Q: The target is a maleylpyruvate isomerase family mycothiol-dependent enzyme: MEITDFTAYLEQDGQLLADAAEQAGADAPVPTCPEWRVRDLLTHTGRVHRWATGHVEHGHRRPVPPPADPELPDEQLPDWLRDGCRTLMRALRSAPADLSCWTFLPAPSPLAFWARRQAHETAVHRADAEAALGAGITASAPAFAVDGIDELLVGMQARERSTLRTEAPKTLLIRATGAPGAADAAWTVLLSDAPPRAERIPDPAAPGGAVPDCVIEGPSPDLYLALWNRRPLDGLTITGDTTLARLWPERSGI

The starting design is a 65-residue minibinder: SILDRLEEIMEGFSPEQVDAALDFLSEIKREEAPNFTEEDWDEFAEILEILIDLFLFDPRRRRRR

Co-folded model of the target and the binder:
């Protein structure tokens, strides 16, 4: 998936997020983030976008703090988010391909990292805004959802700070079923007393290796949200050790 | 280590405490940056990365009741 794909998804989800949040109203609760109202979702996401813009535009070799809370009236927050998202998209589209700056997940380049991370940050918070509105959650494109699952499993959960741990080694198989005409995607996830280690399976039809302790599978847009804890696992197909699957919402911390 | 102990303490921060700590570090960076050694920058970055992670991915912001 290319940087131009990520900026296109960022633009679409940024607009959907702002529209859903504006329609829900700043004081509406966010059911998927129960400590938040929509104003908190808008200010958080807009601060993250501006934080990302800072790294992309200035090439910071070390992290910098996010900007402070904007201290704006509620009615100005949707447009403030739209403005920050537009600025981030321009920064990503105009940045040199050889951008050197701080990153915190593996990626082909620093520019690819920021584009990918911000596209998925915005997509997940767009689902939060739509949940607050209550008019249904837009399904992500299947290829984008597969990329988001890969970022989460291979990058995000592999960090030392992950609380997703087991006493004894266990293996999860995560299988994203493709849309009609798209290939399936699958990962093996080794759980242990160390940070999780996930690997993409080259041929999802022939995963090889030992039988997994548990399999979680479903359509890639549903699996994407479920692994981000934005929906329950109930609509997915879970086989094997179902107690292992329940660890995900309990310990993934997303 | 000292950094491990700081991380443990900061994991206990409320979201408001995380925000306040980030604001404080931003002010220190602005006022003290001309005097930082490379080692000071490395230590600053380590502390900041913990607080940024809590800002971005704290489960109390998304899943806690």
């Amino acid at each position: 998936m290319e940087i131009t794909d990520f900026t296109a998804y960022l633009e679409q989800d940024g607009q959907l997020l702002a529209d859903a949040a504006e329609q829900a109203g700043a004081d509406a609760p966010v059911p998927t983030c129960p400590e938040w109202r929509v104003r908190d979702l808008l200010t958080h996401t807009g601060r993250v976008h501006r934080w990302a813009t800072g790294h992309v535009e200035h090439g910071h070799r070390r992290p910098v703090p996010p900007p402070a809370d904007p201290e704006l009236p509620d009615e100005q927050l949707p447009d403030w988010l739209r403005d920050g998202c537009r600025t981030l998209m321009r920064a990503l589209r105009s940045a040199p391909a050889d951008l050197s700056c701080w990153t915190f997940l593996p990626a082909p380049s620093p520019l690819a990292f920021w584009a990918r991370r911000q596209a998925h940050e915005t997509a997940v918070h767009r689902a939060d805004a739509e949940a607050a509105l209550g008019a249904g959650i837009t399904a992500s494109a299947p290829a984008f959802a597969v990329d988001g699952i890969d970022e989460l499993l291979v990058g995000m959960q592999a960090r030392e700070r992950s609380t997703l741990r087991t006493e004894a080694p266990k293996t999860l198989l995560i299988r994203a079923t493709g849309a009609p005409g798209a290939a399936d995607a699958a990962w093996t996830v080794l759980l242990s007393d160390a940070p999780p280690r996930a690997e993409r399976i080259p041929d999802p039809a022939a995963p090889g290796g030992a039988v997994p302790d548990c399999v979680i599978e479903g359509p890639s847009p549903d699996l994407y949200l479920a692994l981000w804890n934005r929906r329950p696992l109930d609509g997915l197909t879970i086989t094997g050790d179902t107690t292992l699957a329940r660890l995900w919402p309990e310990r993934s911390g997303i | 280590s000292i950094l491990d102990r700081l991380e443990e303490i900061m994991e206990g921060f409320s979201p408001e405490q995380v925000d306040a700590a980030l604001d404080f570090l931003s002010e220190i960076k602005r006022e003290e940056a001309p005097n930082f050694t490379e080692e000071d920058w490395d230590e600053f970055a380590e502390i900041l990365e913990i607080l940024i992670d809590l800002f971005l991915f704290d489960p109390r912001r998304r899943r806690r009741r």

Where do they meet?

A: The binder's third helix lays I52, F55, L56 and F57 against a largely hydrophobic patch that includes target V48, W51 and F104. Binder L22, S26 and L48 cover the target's P63–P66 loop, while acidic binder residues pair with target R47, R62, R159 and R161. All structures and outcomes here are computed predictions, untested by experiment.

Q: Each round edits the best design so far, the template. What happens with D53E and R64N?

A: The variant is far inferior by the score. In helix 3, D53 forms salt bridges with target R159 and R161; the longer glutamate keeps neither, and the binder shifts. Tail residue R64 had only grazed the target. Charge alone seems insufficient at position 53, though the two edits cannot be separated.

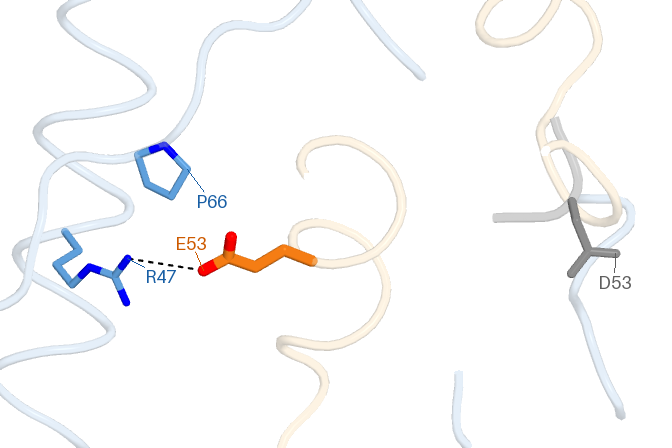
D53E is shown with target R47 and P66, the old side chain in gray, the new in orange and target residues in blue. The close-ups each come from a single predicted structure, whose polar contacts are dashed; the description keeps to bonds found in a majority of the models.

Q: What about F55M with R62Q?

A: By the score, this is much inferior. The F55 ring rests against target H44, R47, V48 and P66, whereas flexible methionine reaches only P66. In the binder's tail, Q62 replaces a like-charge encounter with target R230 by a hydrogen bond. That looks favorable, so the lost ring is the likelier cause.

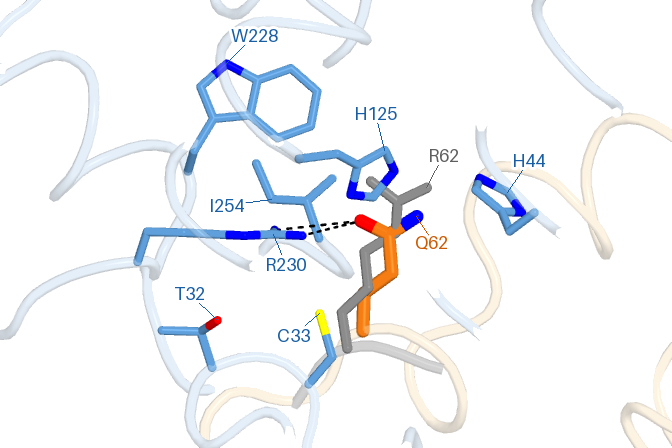
Binder edit R62Q is shown with target residues including C33, R230 and I254.

Q: And L25Q with K29E, in helix 2?

A: That pair is also far inferior. Q25 settles against target V64, but E29 has no stable contact. The binder moves, separating its L48 from target V64, F57 from target F104 and E11 from target R161. Polar replacements may suit this nonpolar loop poorly.

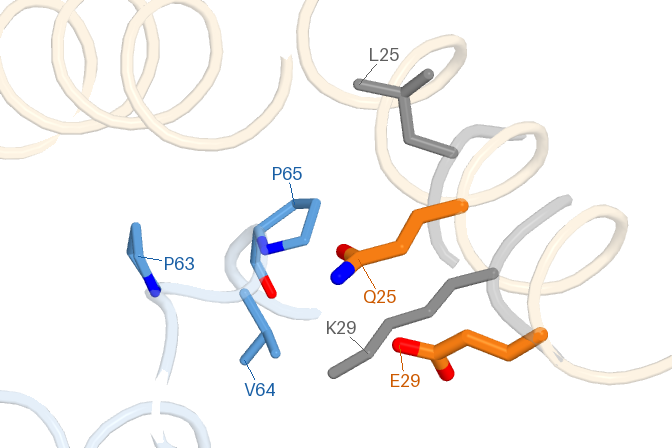
L25Q and K29E appear beside target P63, V64 and P65.

Q: How do S26Y and I50D fare?

A: They are inferior by a wide margin, and the binder cannot be placed reliably. S26 had sat against target P65, while I50 in helix 3 only skimmed target R161. Tyrosine might crowd the proline, or aspartate might destabilize the helix.

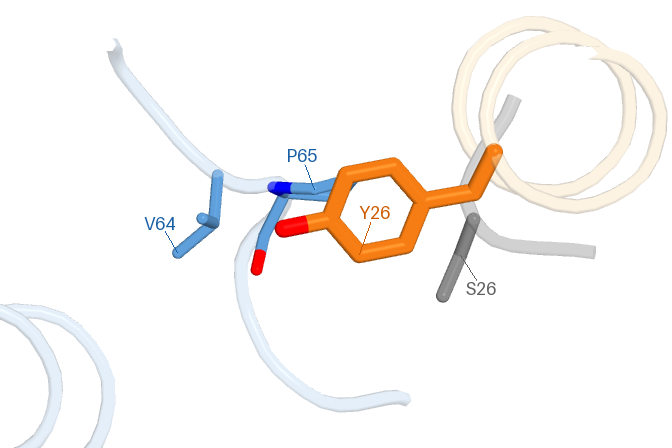
S26Y is overlaid on the template's pose with target V64 and P65.

Q: What follows from D42E and R61M?

A: The score rates the result far inferior. In helix 3, D42's salt bridge with target R62 dwindles to a glancing contact. Binder M61 brushes target P34 instead of W36, and the pose changes, with the tail losing its packing against target C33 and G253.

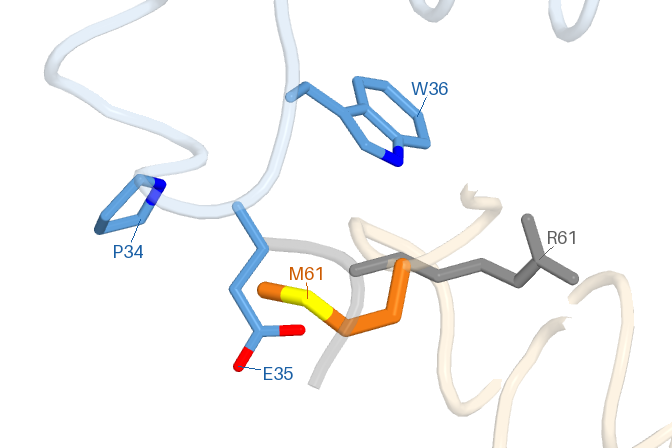
Binder edit R61M is drawn with target P34, E35 and W36.

Q: What if D42E comes with E7D?

A: That design is inferior, though less severely. Both edits preserve charge, yet position 7 in helix 1 loses its salt bridge to target R161, and position 42 its bridge to target R62. These pairings appear sensitive to side-chain length.

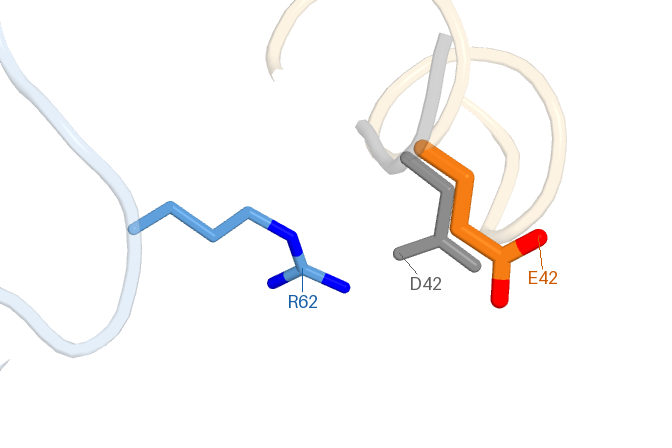
D42E is shown with target R62.

Q: How about L22Y and L56N?

A: The variant is greatly inferior by the score and has no dependable pose. L22 had leaned on target P66, and L56 on target V48, W51 and F104. Burying a polar amide there is probably costly, though the bulky tyrosine could also contribute.

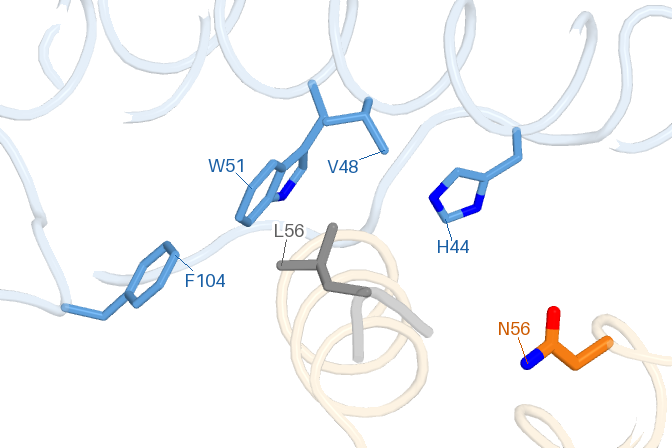
L56N is overlaid on the template's pose among target H44, V48, W51 and F104.

Q: And F55V with R64D?

A: Again the outcome is far inferior, with the binder's placement uncertain. Valine is probably too short to span the ring's site. Aspartate also puts negative charge where binder R64 had brushed target E35.

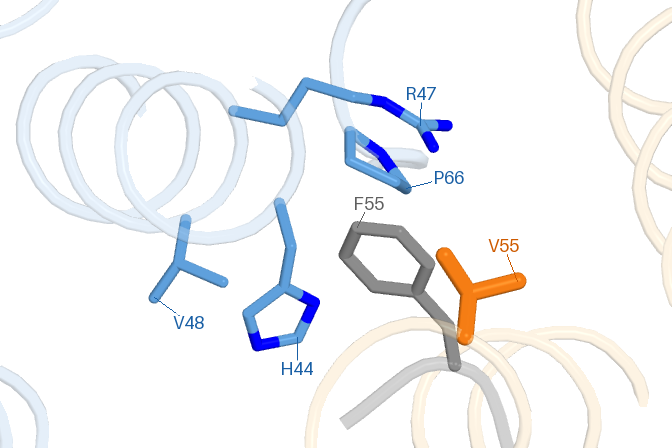
F55V appears with target H44, R47, V48 and P66.

Q: What do E38T and D42Y do in helix 3?

A: They make the design much inferior. Both acids had paired with target R62, and neither neutral replacement holds a contact. The binder shifts, and its A45 leaves target R62 and P63, suggesting that the acids anchor this end of the helix.

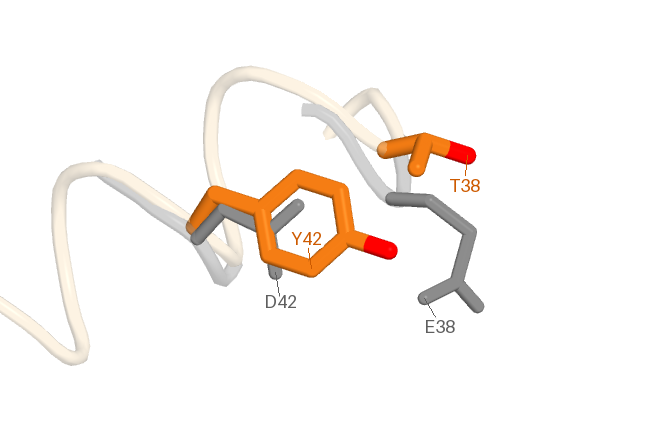
E38T and D42Y are shown with the old binder overlaid on the new pose.

Q: What about E7D with L22I?

A: By the score, it is far inferior. The shorter acid again loses target R161, while isoleucine still meets target P66. Elsewhere, binder R30 approaches the like-charged target R62, and the tail leaves target C33. These contacts do not clearly explain so large a drop.

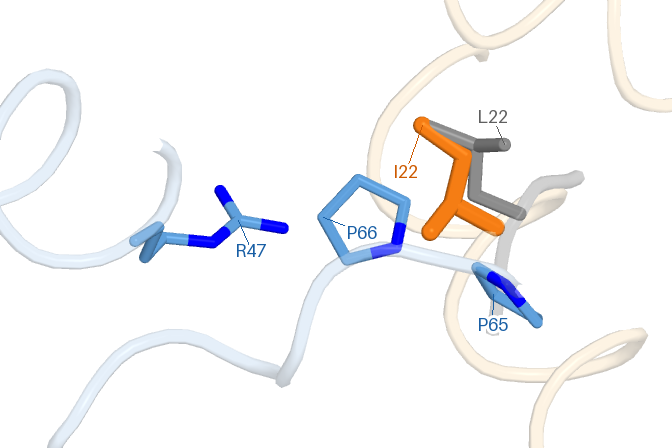
L22I is drawn with target R47, P65 and P66.

Q: How does F55M do alongside R60P?

A: It proves far inferior, with no trustworthy pose. Binder R60 had only grazed target E35, although proline could constrain the tail's backbone. Removing the ring at 55 is again a plausible cause.

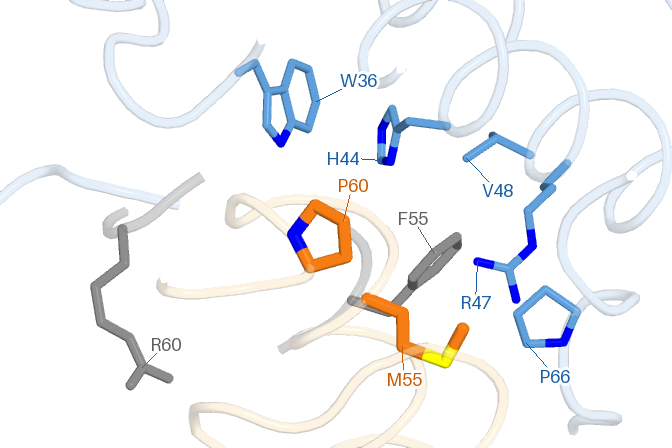
F55M and R60P appear with target W36, H44, R47, V48 and P66.

Q: And F55L with L56H?

A: The score puts this pair far below the template, and the binding arrangement is unresolved. Both original residues had covered target V48 and its neighbors. Leucine lacks phenylalanine's broad face, and histidine brings polarity to a greasy patch, so either could be responsible.

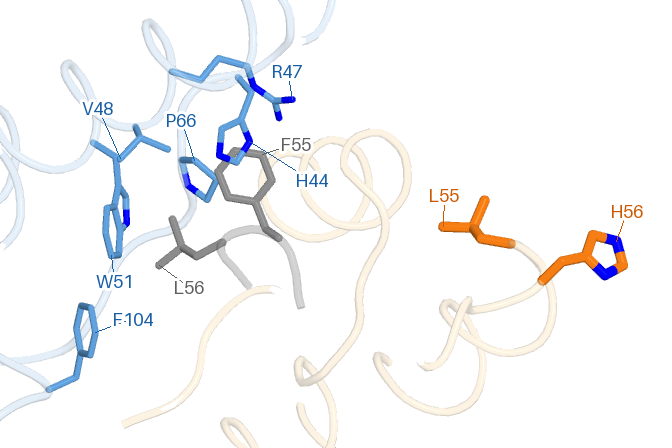
F55L and L56H are overlaid on the template's pose with target residues including V48, W51 and F104.

Q: What comes of K29Y and R63K?

A: This design is superior by the score and becomes the template. K29 had just reached target V64, whereas tyrosine lies against both V64 and P65. Binder K63 gives up a faint contact with target P34, and binder E49 loses its hydrogen bond to target W102. Aromatic rings pack well on proline, making Y29 the likely contributor, but both edits carry forward.

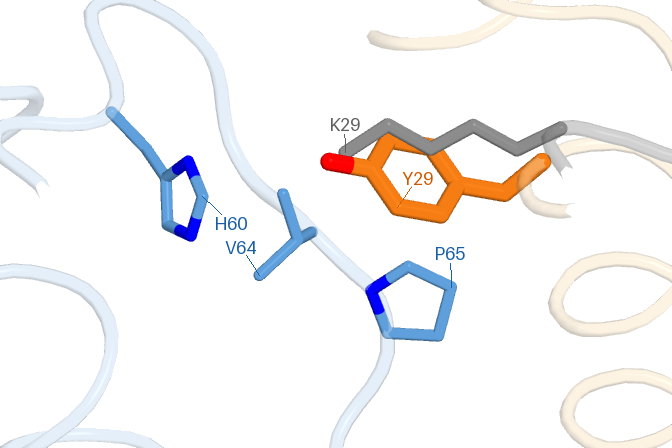
K29Y is shown with target H60, V64 and P65.

Q: How about R64E and R65K, at the tail's tip?

A: The result is about level with the template, so neither is kept. E64 sits near the like-charged target E35, and position 65 has no lasting contact before or after. The tip seems to matter little.

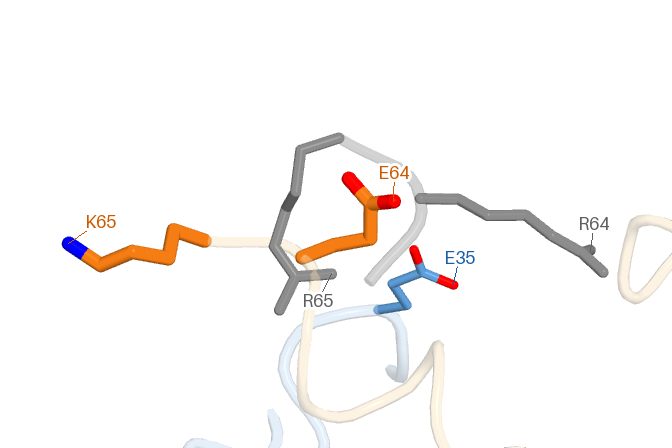
R64E and R65K are drawn with target E35.

Q: What happens with E11D and F55Y?

A: The score is essentially unchanged, and the template stays. D11 in helix 1 preserves the salt bridge with target R161. Y55 still meets target H44 and R47 and adds a hydrogen bond to H44, but leaves V48 and P66. The gain and losses may offset each other.

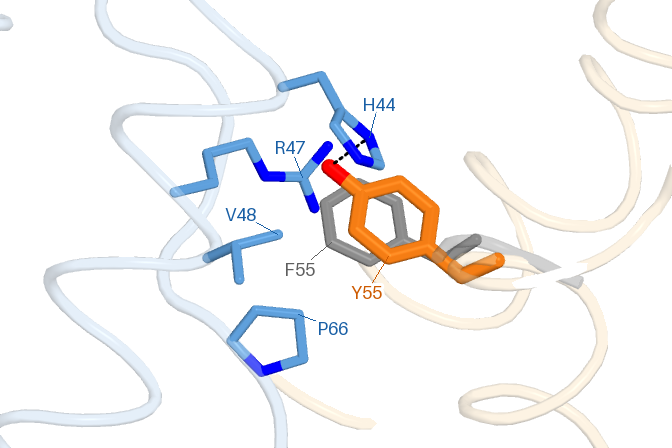
F55Y appears among target H44, R47, V48 and P66.

Q: And A45S with F55W?

A: That pair is superior by the score, and both edits enter the template. Tryptophan retains all of phenylalanine's partners and also reaches target W51. Serine rests on target P63 as alanine did, while binder D53 loses its bridge to target R161. The larger ring probably fills the site better, though no round tests it alone.

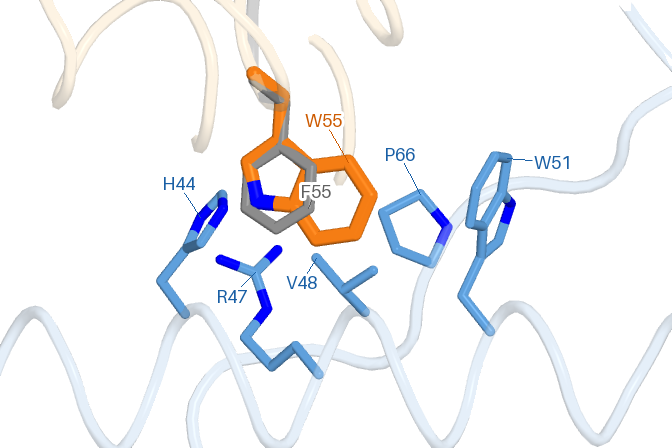
F55W is shown with target H44, R47, V48, W51 and P66.

Q: What do L25M and S26A give?

A: They are roughly equal to the template by the score and are not adopted. M25 skims target P65 as leucine did, and A26 sits against it as serine did. The serine hydroxyl appears dispensable.

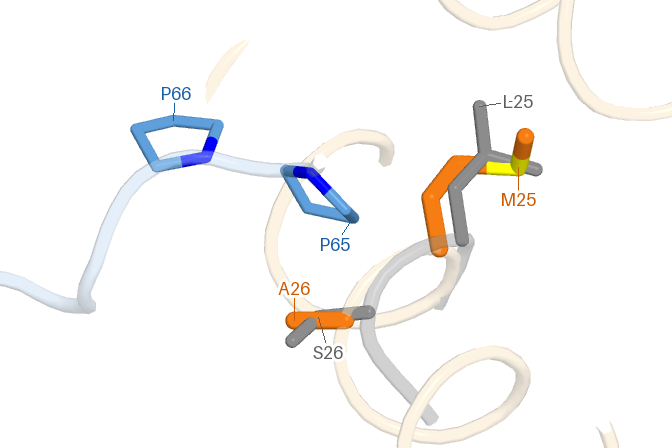
L25M and S26A are drawn with target P65 and P66.

Q: Which design is best overall?

A: The one carrying K29Y, A45S, F55W and R63K: SILDRLEEIMEGFSPEQVDAALDFLSEIYREEAPNFTEEDWDEFSEILEILIDLWLFDPRRRKRR

It is superior to the start by the score, and its interface is confidently predicted.

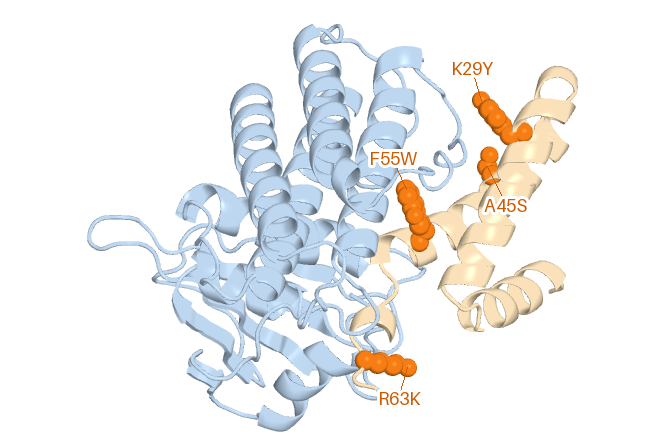
The whole final complex shows the target in pale blue, the binder in pale orange and the changed side chains as orange spheres.

Q: What does this target want from a binder?

A: The predictions favor a hydrophobic center on helix 3: a large aromatic at 55, preferably tryptophan, with I52, L56 and F57 covering target V48, W51, F104 and M156. Along the target's P63–P66 loop, they favor binder L22 and L48, a small residue at 26 and tyrosine at 29. Around this center, they favor acids of suitable reach, pairing binder E7 with target R161, D19 with R47, D53 with R159, and E38 and D42 with R62.

Because the edits come in pairs, preferences at single positions remain inferences. The predictions argue against removing the ring at 55, putting polar residues at 56, neutralizing 38 and 42, or changing the acid's length at 7, 42 or 53.